# Reading an Antibody Interface on an SCP2 Domain-Containing Protein

The target is an SCP2 domain-containing protein from Actinomycetota, and the sequence shown may be only one domain of it. The SCP2 family is best known for binding lipids. The binder is an antibody Fv: one heavy and one light variable domain.

Target sequence: MRFLSADFLSSWAHVDRPKIEDAAGIICIKIDGGPDGKLVVSIVMIDGRVVSAELGSVRGRNLELKMTYELAASLYRGEVDPAVEYMKGEIKVDGEMALWLKLLPVWRERFVSQHFMLVPGELIF

Starting design, heavy then light: VH: QVQLVQSGAEVKKPGSSVKVSCKASGGTYKYYLDSWVRQAPGQGLEWMGGIIPKFGVINYAQKFQGRVTITADESTSTAYMELSSLRSEDTAVYYCARLIFGDDIKKVIWGQGTMVTVSS VL: DIQMTQSPSTLSASVGDRVTITCRASRDISNKLAWYQQKPGKAPKLLIYLATRLQSGVPSRFSGSGSGTEFTLTISSLQPDDFATYYCQQFGGSLQGTFGGGTKVEIK

Modelled complex:
Amino acid sequence: MRFLSADFLSSWAHVDRPKIEDAAGIICIKIDGGPDGKLVVSIVMIDGRVVSAELGSVRGRNLELKMTYELAASLYRGEVDPAVEYMKGEIKVDGEMALWLKLLPVWRERFVSQHFMLVPGELIF
Amino acid sequence: QVQLVQSGAEVKKPGSSVKVSCKASGGTYKYYLDSWVRQAPGQGLEWMGGIIPKFGVINYAQKFQGRVTITADESTSTAYMELSSLRSEDTAVYYCARLIFGDDIKKVIWGQGTMVTVSS
Amino acid sequence: DIQMTQSPSTLSASVGDRVTITCRASRDISNKLAWYQQKPGKAPKLLIYLATRLQSGVPSRFSGSGSGTEFTLTISSLQPDDFATYYCQQFGGSLQGTFGGGTKVEIK
């Protein structure tokens, strides 16, 4: 399957993880420069757990991230640190900064490939 | 214990609309998904859509896109489903169901159902 | 939307029989599947969640298995109370909860 396709995103919901109090909101990730051009991924998060992930915008976003497709792929593969990329200006962040800051320390645990149910050889970037 | 109580049965003419309510009582949960499911006589369960009221996030089944409107009022703990342009095949029992997001245990609670009859 | 194909649609069985019901998803939904029992005039009752986990108060003769795209509900020894219609429901899509077509288990 292709990275960030609808099929890929269907595997993200209800990941069993330790809860993070008040890490809740709608996270909109705008991604450009990929094989399908511009993408928007919307994530609904409750207690630091992904409840919903789908292509397209949803109403009422709390946090917006903007990055390139290649950077999104590198983050998913664990090749780069999201805090470093944010400080370099490669990840643009707007909205509820408190949510962003709660996620940064646990990003590797929550958003890197070893925490999603996908076989690496089946994923096309 | 959370209980879901739905509005009463309705008889409607073709071309009209119906709005079914679903009121929650007996518990307080911060995060939940309210879904609407219908069942025509002798037929299977058919998902219509759902809402997470805390965030106002809604998704509709493709079949009902454009005819269904799902809303919620957190102040009264009530969800609503409105189906427009009614036809005879919309005759069904309409259920609300609540999925509570919480610890490791998932809890699903169903309303009693609301019979909607569309008479030709 | 993720499509659920449930089989068989109708099953005739006797008390004591082993009953097997299958659902197939149109895409990988991991373990995000539930099984329900429904009797006439009643709301569905949750039996199995997350494909394999037995809901509290449900008899141990019920079990669920599978992951990805293929899932099975098994009743190890059918009892008189088990004559009902069974549905699978997926939660793999974002906020989606589509159902299989149902399996009516009838007395032979």

Residues are numbered sequentially along each chain. All structures here are computed, and every effect reported rests on how a structure prediction model rates the interface; nothing has been measured.

The site has two characters. One part, on the target's strands, is largely nonpolar: A24, I26, V44, I46 and V51. Around it lie polar and charged groups, including D7, S10, K19, D22, R49 and S52.

In the starting design, the heavy chain covers the nonpolar part. Y31 in CDR-H1, F55 and V57 in CDR-H2, and F101 in CDR-H3 all pack there, while K30 and D103 form salt bridges with target D22 and K19. The light chain works along the target's first helix and the loop after it. There R27 pairs with D7, and K32 reaches the backbone of A13. S94, in CDR-L3, bonds to S52 and A53.

Each design below changes the working design, meaning the best one so far. Pause after each replacement and predict the result.

## 1. Light G92L + S94L

Both replacements sit in CDR-L3 of the light chain. G92 only brushes target S10. S94 does more: its side chain hydrogen-bonds to S52 and to the backbone of A53, and it packs against S52 and E54.

With G92L + S94L in place, the binder appears, by prediction, to underperform the working design, which stays as it was. The model finds no reliable placement for the variant, so its new contacts cannot be read. A likely factor is that leucine's side chain cannot hydrogen-bond as serine's does, though the pair does not show which replacement matters more.

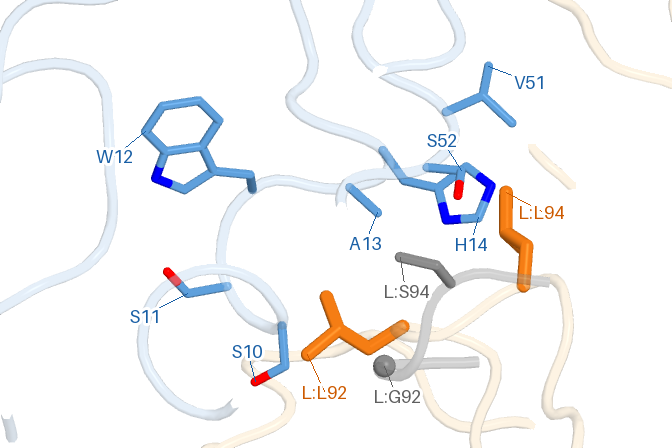
Light-chain G92L and S94L, laid onto the earlier design's pose, near target S10, A13, V51 and S52; old side chains are gray, new ones orange and target residues blue. Throughout, dashed lines are the polar contacts of just the one model drawn; the text follows the consensus of the predictions, so the two can differ.

## 2. Light K32R + G92I

K32, in CDR-L1, hydrogen-bonds through its side chain to the backbone of target A13 and packs against that residue. G92 again offers only a slight touch on S10.

In the K32R + G92I variant, the bond with the target is predicted to be stronger than in the working design, so both replacements are carried forward. The R32 side chain now hydrogen-bonds to the backbone of S11 and A13 and packs on H14, while I92 packs on S10.

The pose also shifts. Light R53 comes to rest on D16, and light F91 gains packing on H14 and a hydrogen bond to it from its own backbone. In exchange, light D28 loses its backbone bond to S10, and S94 loses its bond to S52 and its packing on E54. Arginine can make more hydrogen bonds than lysine, which probably helps, but the gain belongs to the pair.

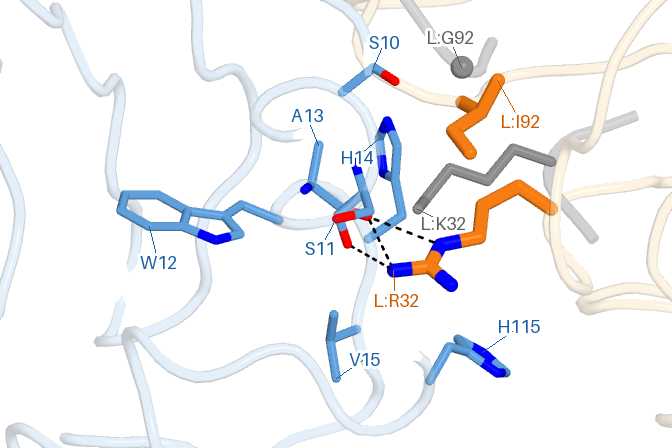
Light-chain K32R and G92I near target S10, S11, A13 and H14.

## 3. Light R32W

This single replacement returns to light position 32. The arginine there holds the backbone of target S11 and A13 and packs on H14. Tryptophan offers a large aromatic surface instead.

After R32W, the binder is predicted to show a large loss in affinity relative to the working design, which is kept. No dependable pose emerges to show where W32 goes. The likely reason is that tryptophan has less hydrogen-bonding capacity than arginine and cannot replace both backbone contacts.

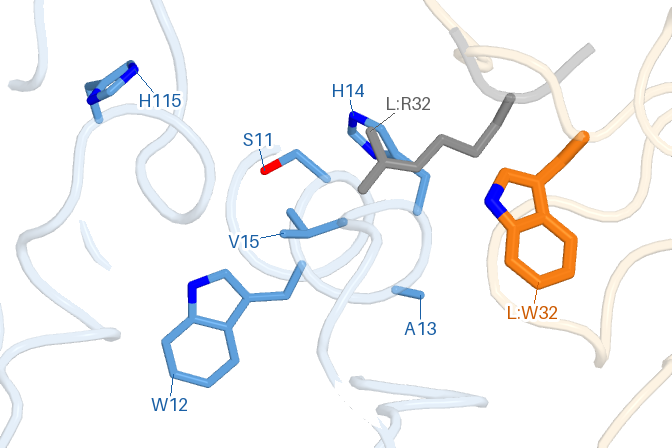
Light-chain R32W near target S11, A13 and H14.

## 4. Light R53L

R53 lies in CDR-L2, where it forms a salt bridge with target D16 and packs against it. Leucine keeps some bulk but has no charge.

In terms of binding, R53L is predicted to be a large step backward from the working design, so R53 remains. The variant's contacts are not resolved with any confidence. The loss fits the chemistry: an uncharged side chain cannot form a salt bridge with an aspartate.

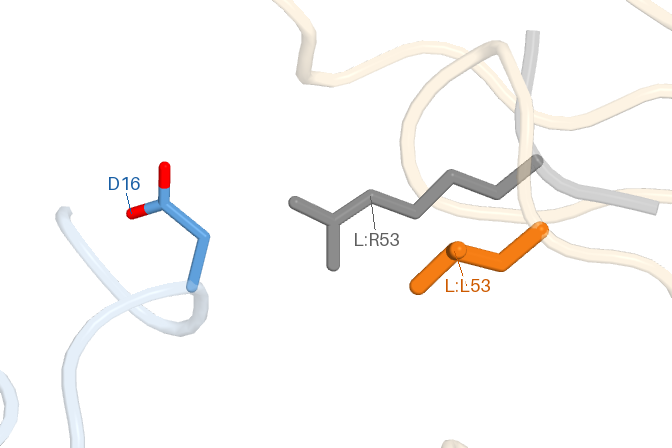
Light-chain R53L near target D16.

## 5. Heavy Y31S + D103N

Attention moves to the heavy chain. Y31, in CDR-H1, packs on target A24, I46 and D47. D103, in CDR-H3, forms a salt bridge with K19.

The predicted binding call for Y31S + D103N against the target is a large loss, and the working design does not change. Again, the model gives no trustworthy placement. Serine is much smaller than tyrosine, and asparagine lacks aspartate's charge, so either replacement could plausibly account for the predicted loss. Made together, they cannot be ranked.

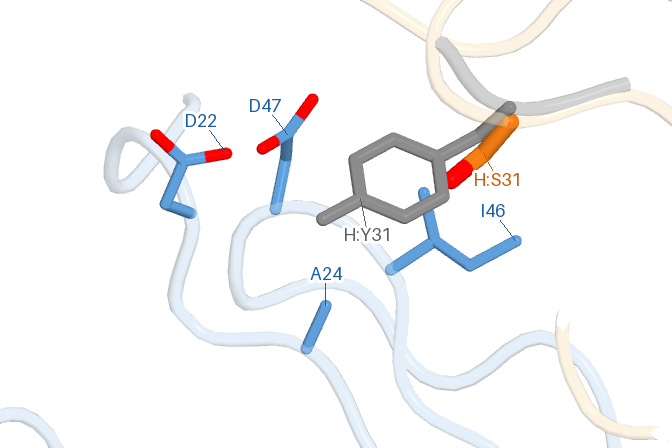
Heavy-chain Y31S, laid onto the earlier design's pose, near target D22, A24, I46 and D47.

## 6. Heavy Y31M + D103E

The same two heavy-chain positions change, but more conservatively. Methionine is a sizeable nonpolar replacement for the tyrosine that packs on A24, I46 and D47. Glutamate keeps the negative charge that D103 presents to K19.

With Y31M + D103E in place, the binder appears, by prediction, to underperform the working design by a wide margin, so neither replacement is kept. The new contacts cannot be read. Methionine lacks tyrosine's aromatic ring and hydroxyl, which may matter, but glutamate's extra length could also contribute.

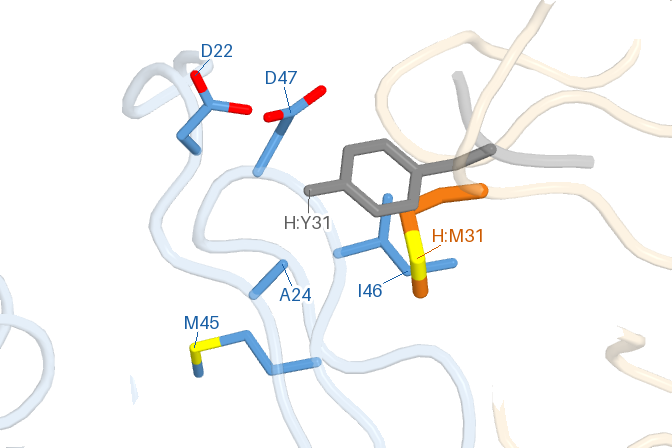
Heavy-chain Y31M, laid onto the earlier design's pose, near target D22, A24, I46 and D47.

## 7. Heavy Y31T + Light R27K

One replacement falls on each chain. Heavy Y31 has the same packing role as before. Light R27, in CDR-L1, forms a salt bridge with target D7, and lysine would preserve its positive charge.

In the Y31T + R27K variant, the bond with the target is predicted to be far weaker than in the working design, which carries on unchanged. No firm pose is available for either new residue. Threonine is too small to cover what tyrosine covers, a plausible cause, but the contribution of R27K stays unknown.

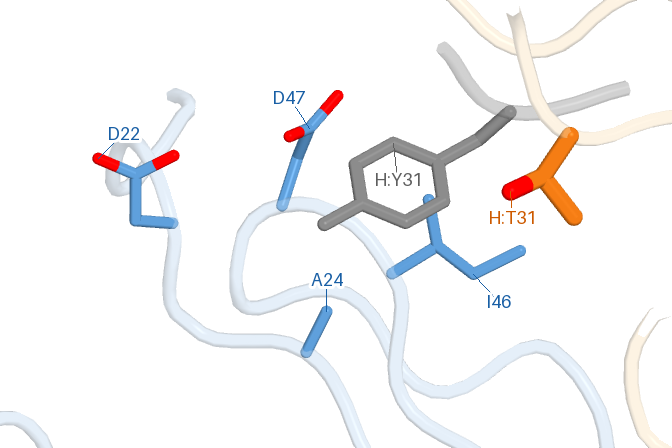
Heavy-chain Y31T near target D22, A24, I46 and D47.

## 8. Heavy Y31H + F55S

Histidine keeps an aromatic ring at heavy position 31, though a smaller and more polar one than tyrosine's. F55, in CDR-H2, packs across target A24, G25, I26 and I46, and serine now takes its place.

After Y31H + F55S, the binder is predicted to show a large loss in affinity relative to the working design, and both original residues stay. The variant's arrangement is too uncertain to describe. Serine is small and polar, so it probably cannot replace phenylalanine on this nonpolar patch. How much Y31H adds to the loss is unclear.

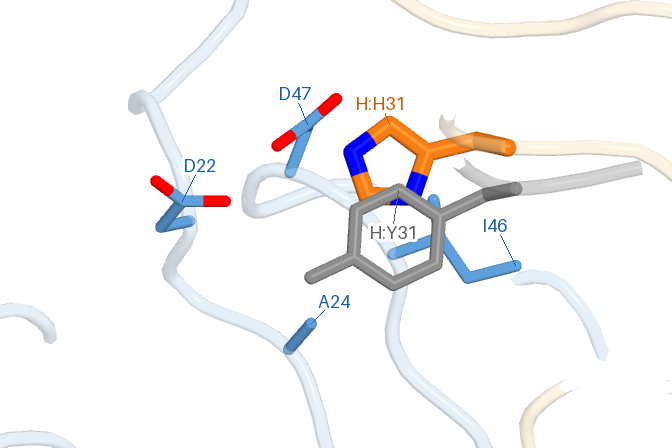
Heavy-chain Y31H, laid onto the earlier design's pose, near target D22, A24, I46 and D47.

## 9. Light S30Q

S30 sits in CDR-L1, close to R32, but has no steady contact with the target. Glutamine is also polar and uncharged, with a longer side chain.

In terms of binding, S30Q is predicted to be an improvement over the working design and becomes part of it. Q30 packs on target S11 and M117. Elsewhere, heavy I105 begins to pack on D16, while light R53 loses its packing there. The extra length of glutamine likely lets it reach a surface that serine does not.

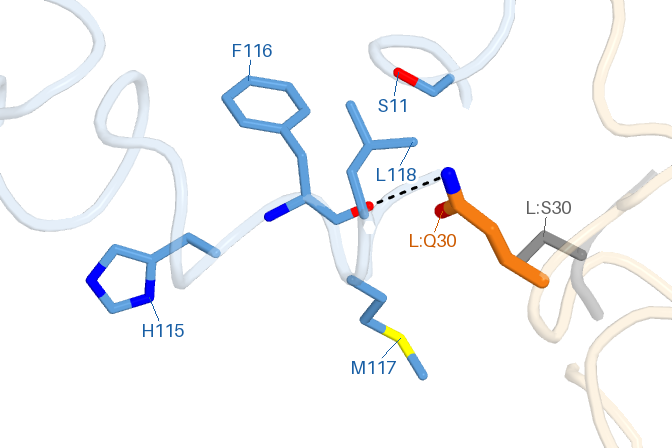
Light-chain S30Q near target S11 and M117.

## 10. Light R27W

Light R27 is now tested alone. It holds target D7 through a salt bridge, and tryptophan would exchange that charge for a bulky aromatic group.

The predicted binding call for R27W against the target is a large loss, so the arginine is retained. The model does not settle on a clear position for W27. Without a positive charge, tryptophan cannot form the salt bridge to D7, which is the simplest explanation.

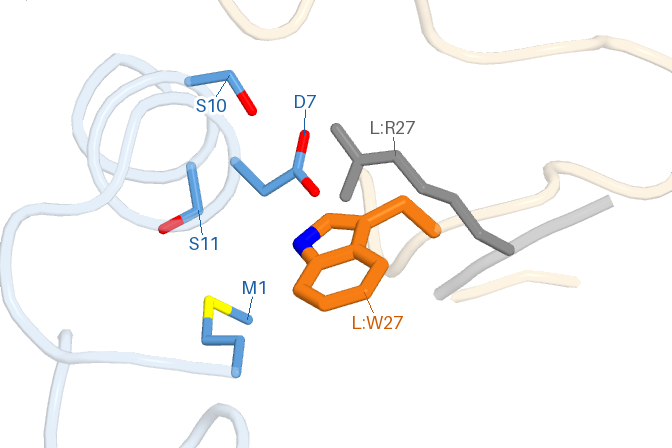
Light-chain R27W near target D7, S10 and S11.

## 11. Light N31Y + L50I

N31, in CDR-L1, packs on target M117. L50, in CDR-L2, packs on D16. The first replacement adds a large aromatic group, while the second exchanges one nonpolar side chain for another of similar size.

With N31Y + L50I in place, the binder appears, by prediction, to underperform the working design greatly, and neither replacement is adopted. Its contacts remain unresolved. Tyrosine's added bulk may be hard to accommodate, but a contribution from L50I cannot be excluded.

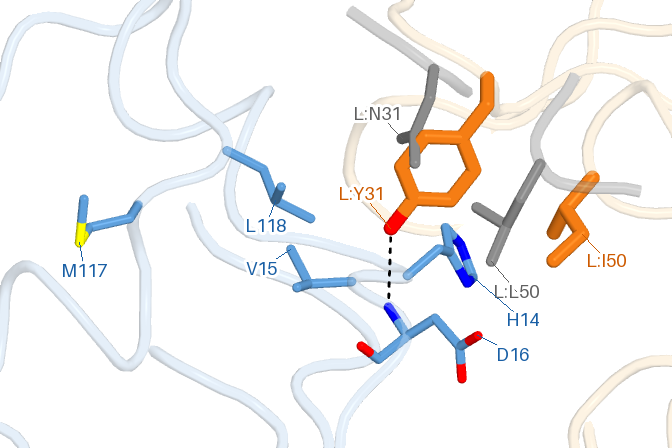
Light-chain N31Y and L50I near target H14, D16 and M117.

## 12. Heavy F101W + Light F91Q

Two aromatic residues change, one per chain. Heavy F101, in CDR-H3, packs on target I46 and V51. Light F91, in CDR-L3, packs on H14.

In the F101W + F91Q variant, the bond with the target is predicted to be far weaker than in the working design, which keeps both phenylalanines. There is no reliable view of the new side chains. Glutamine has no aromatic ring to offer H14, and tryptophan is larger than phenylalanine. Either could be responsible.

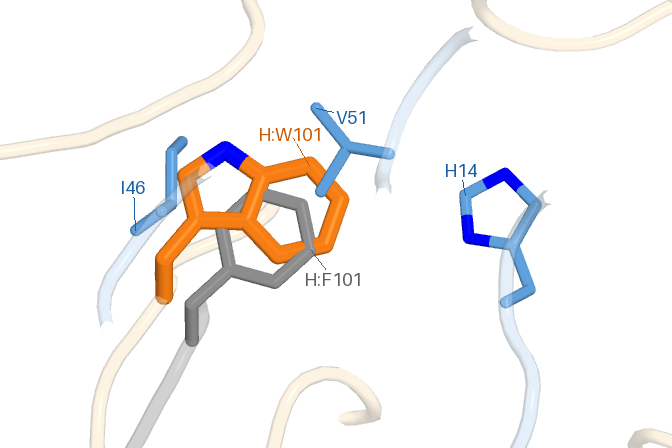
Heavy-chain F101W near target H14, I46 and V51.

## 13. Light L50R

Light position 50 now changes by itself. L50 packs on target D16, an acidic residue, and arginine brings a positive charge close to it.

After L50R, the binder is predicted to show a loss in affinity relative to the working design, so leucine stays. This time the contacts are visible: the R50 side chain hydrogen-bonds to the backbone of H14 and still packs on D16, while heavy I105 loses its packing on D16. That lost contact may contribute, but the contacts do not fully explain why the exchange is unfavorable.

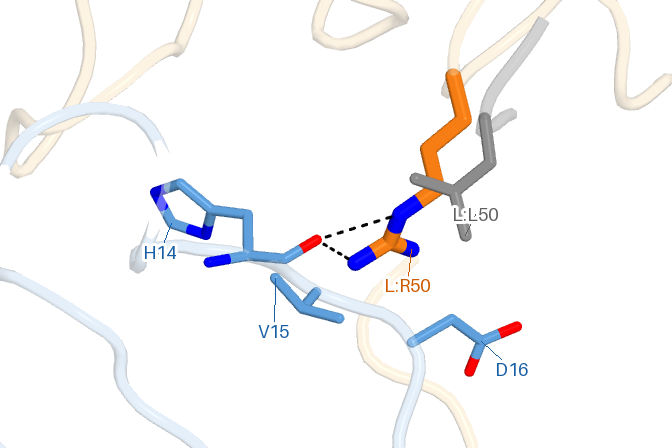
Light-chain L50R near target H14 and D16.

## 14. Light L95F + Q96K

Both replacements lie in CDR-L3. L95 only grazes target V51, and Q96 has no steady contact with the target.

In terms of binding, L95F + Q96K is predicted to be an improvement over the working design and replaces it. F95 packs on V51, and light G93 gains a backbone-to-backbone hydrogen bond with A53. K96 still has no steady contact. Phenylalanine's larger nonpolar surface is a likely contributor, but the two replacements were not separated.

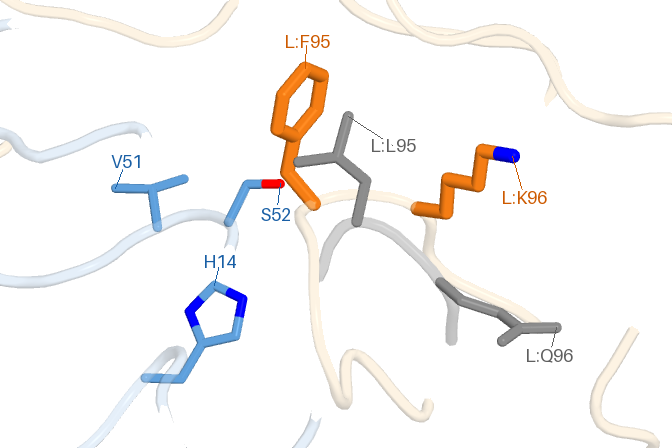
Light-chain L95F and Q96K near target H14, V51 and S52.

## The Final Design

The last working design is the best overall, and it is predicted to bind far better than the starting design. It carries S30Q, K32R, G92I, L95F and Q96K, all in the light chain. Confidence in its modelled interface is moderate.

Final design, heavy then light: VH: QVQLVQSGAEVKKPGSSVKVSCKASGGTYKYYLDSWVRQAPGQGLEWMGGIIPKFGVINYAQKFQGRVTITADESTSTAYMELSSLRSEDTAVYYCARLIFGDDIKKVIWGQGTMVTVSS VL: DIQMTQSPSTLSASVGDRVTITCRASRDIQNRLAWYQQKPGKAPKLLIYLATRLQSGVPSRFSGSGSGTEFTLTISSLQPDDFATYYCQQFIGSFKGTFGGGTKVEIK

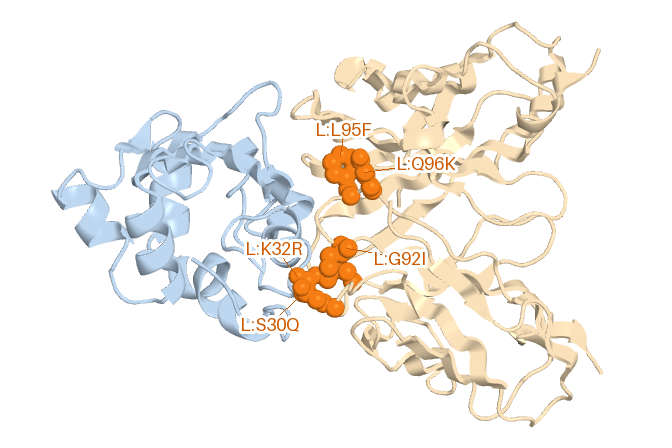
The whole final complex, with the target in pale blue, the binder in pale orange and the side chains that differ from the start as orange spheres.

## What This Target Wants from a Binder

The predictions favor aromatic and nonpolar heavy-chain residues over the target's strand surface. Y31, F55 and F101 fill this role. Serine, methionine, threonine and histidine at position 31 all accompany large predicted losses, but always beside a second replacement, so the case for tyrosine is suggestive rather than proven. The evidence for F55 and F101 also comes from paired changes. D103 is best kept, although its own contribution was never separated.

On the light chain, the predictions favor arginine at 27, 32 and 53, facing D7, the S11–A13 backbone and D16. Replacing any one of them alone with the uncharged residue tried there is predicted to cost a great deal. Position 30 favors a longer polar side chain, since glutamine alone improves on serine in the predictions. Position 50 favors leucine over arginine, even with an aspartate nearby; isoleucine there was tried only alongside N31Y.

In CDR-L3, isoleucine at 92 and phenylalanine at 95 sit well in the favored designs, but each arrived with a partner. The poor predicted result for leucine at 92 is likewise tied to the loss of S94.

The main things to avoid, as the predictions have it, are removing charge opposite the target's aspartates, shrinking the aromatic residues over its nonpolar patch, and assuming that one more contact must mean a stronger predicted interface.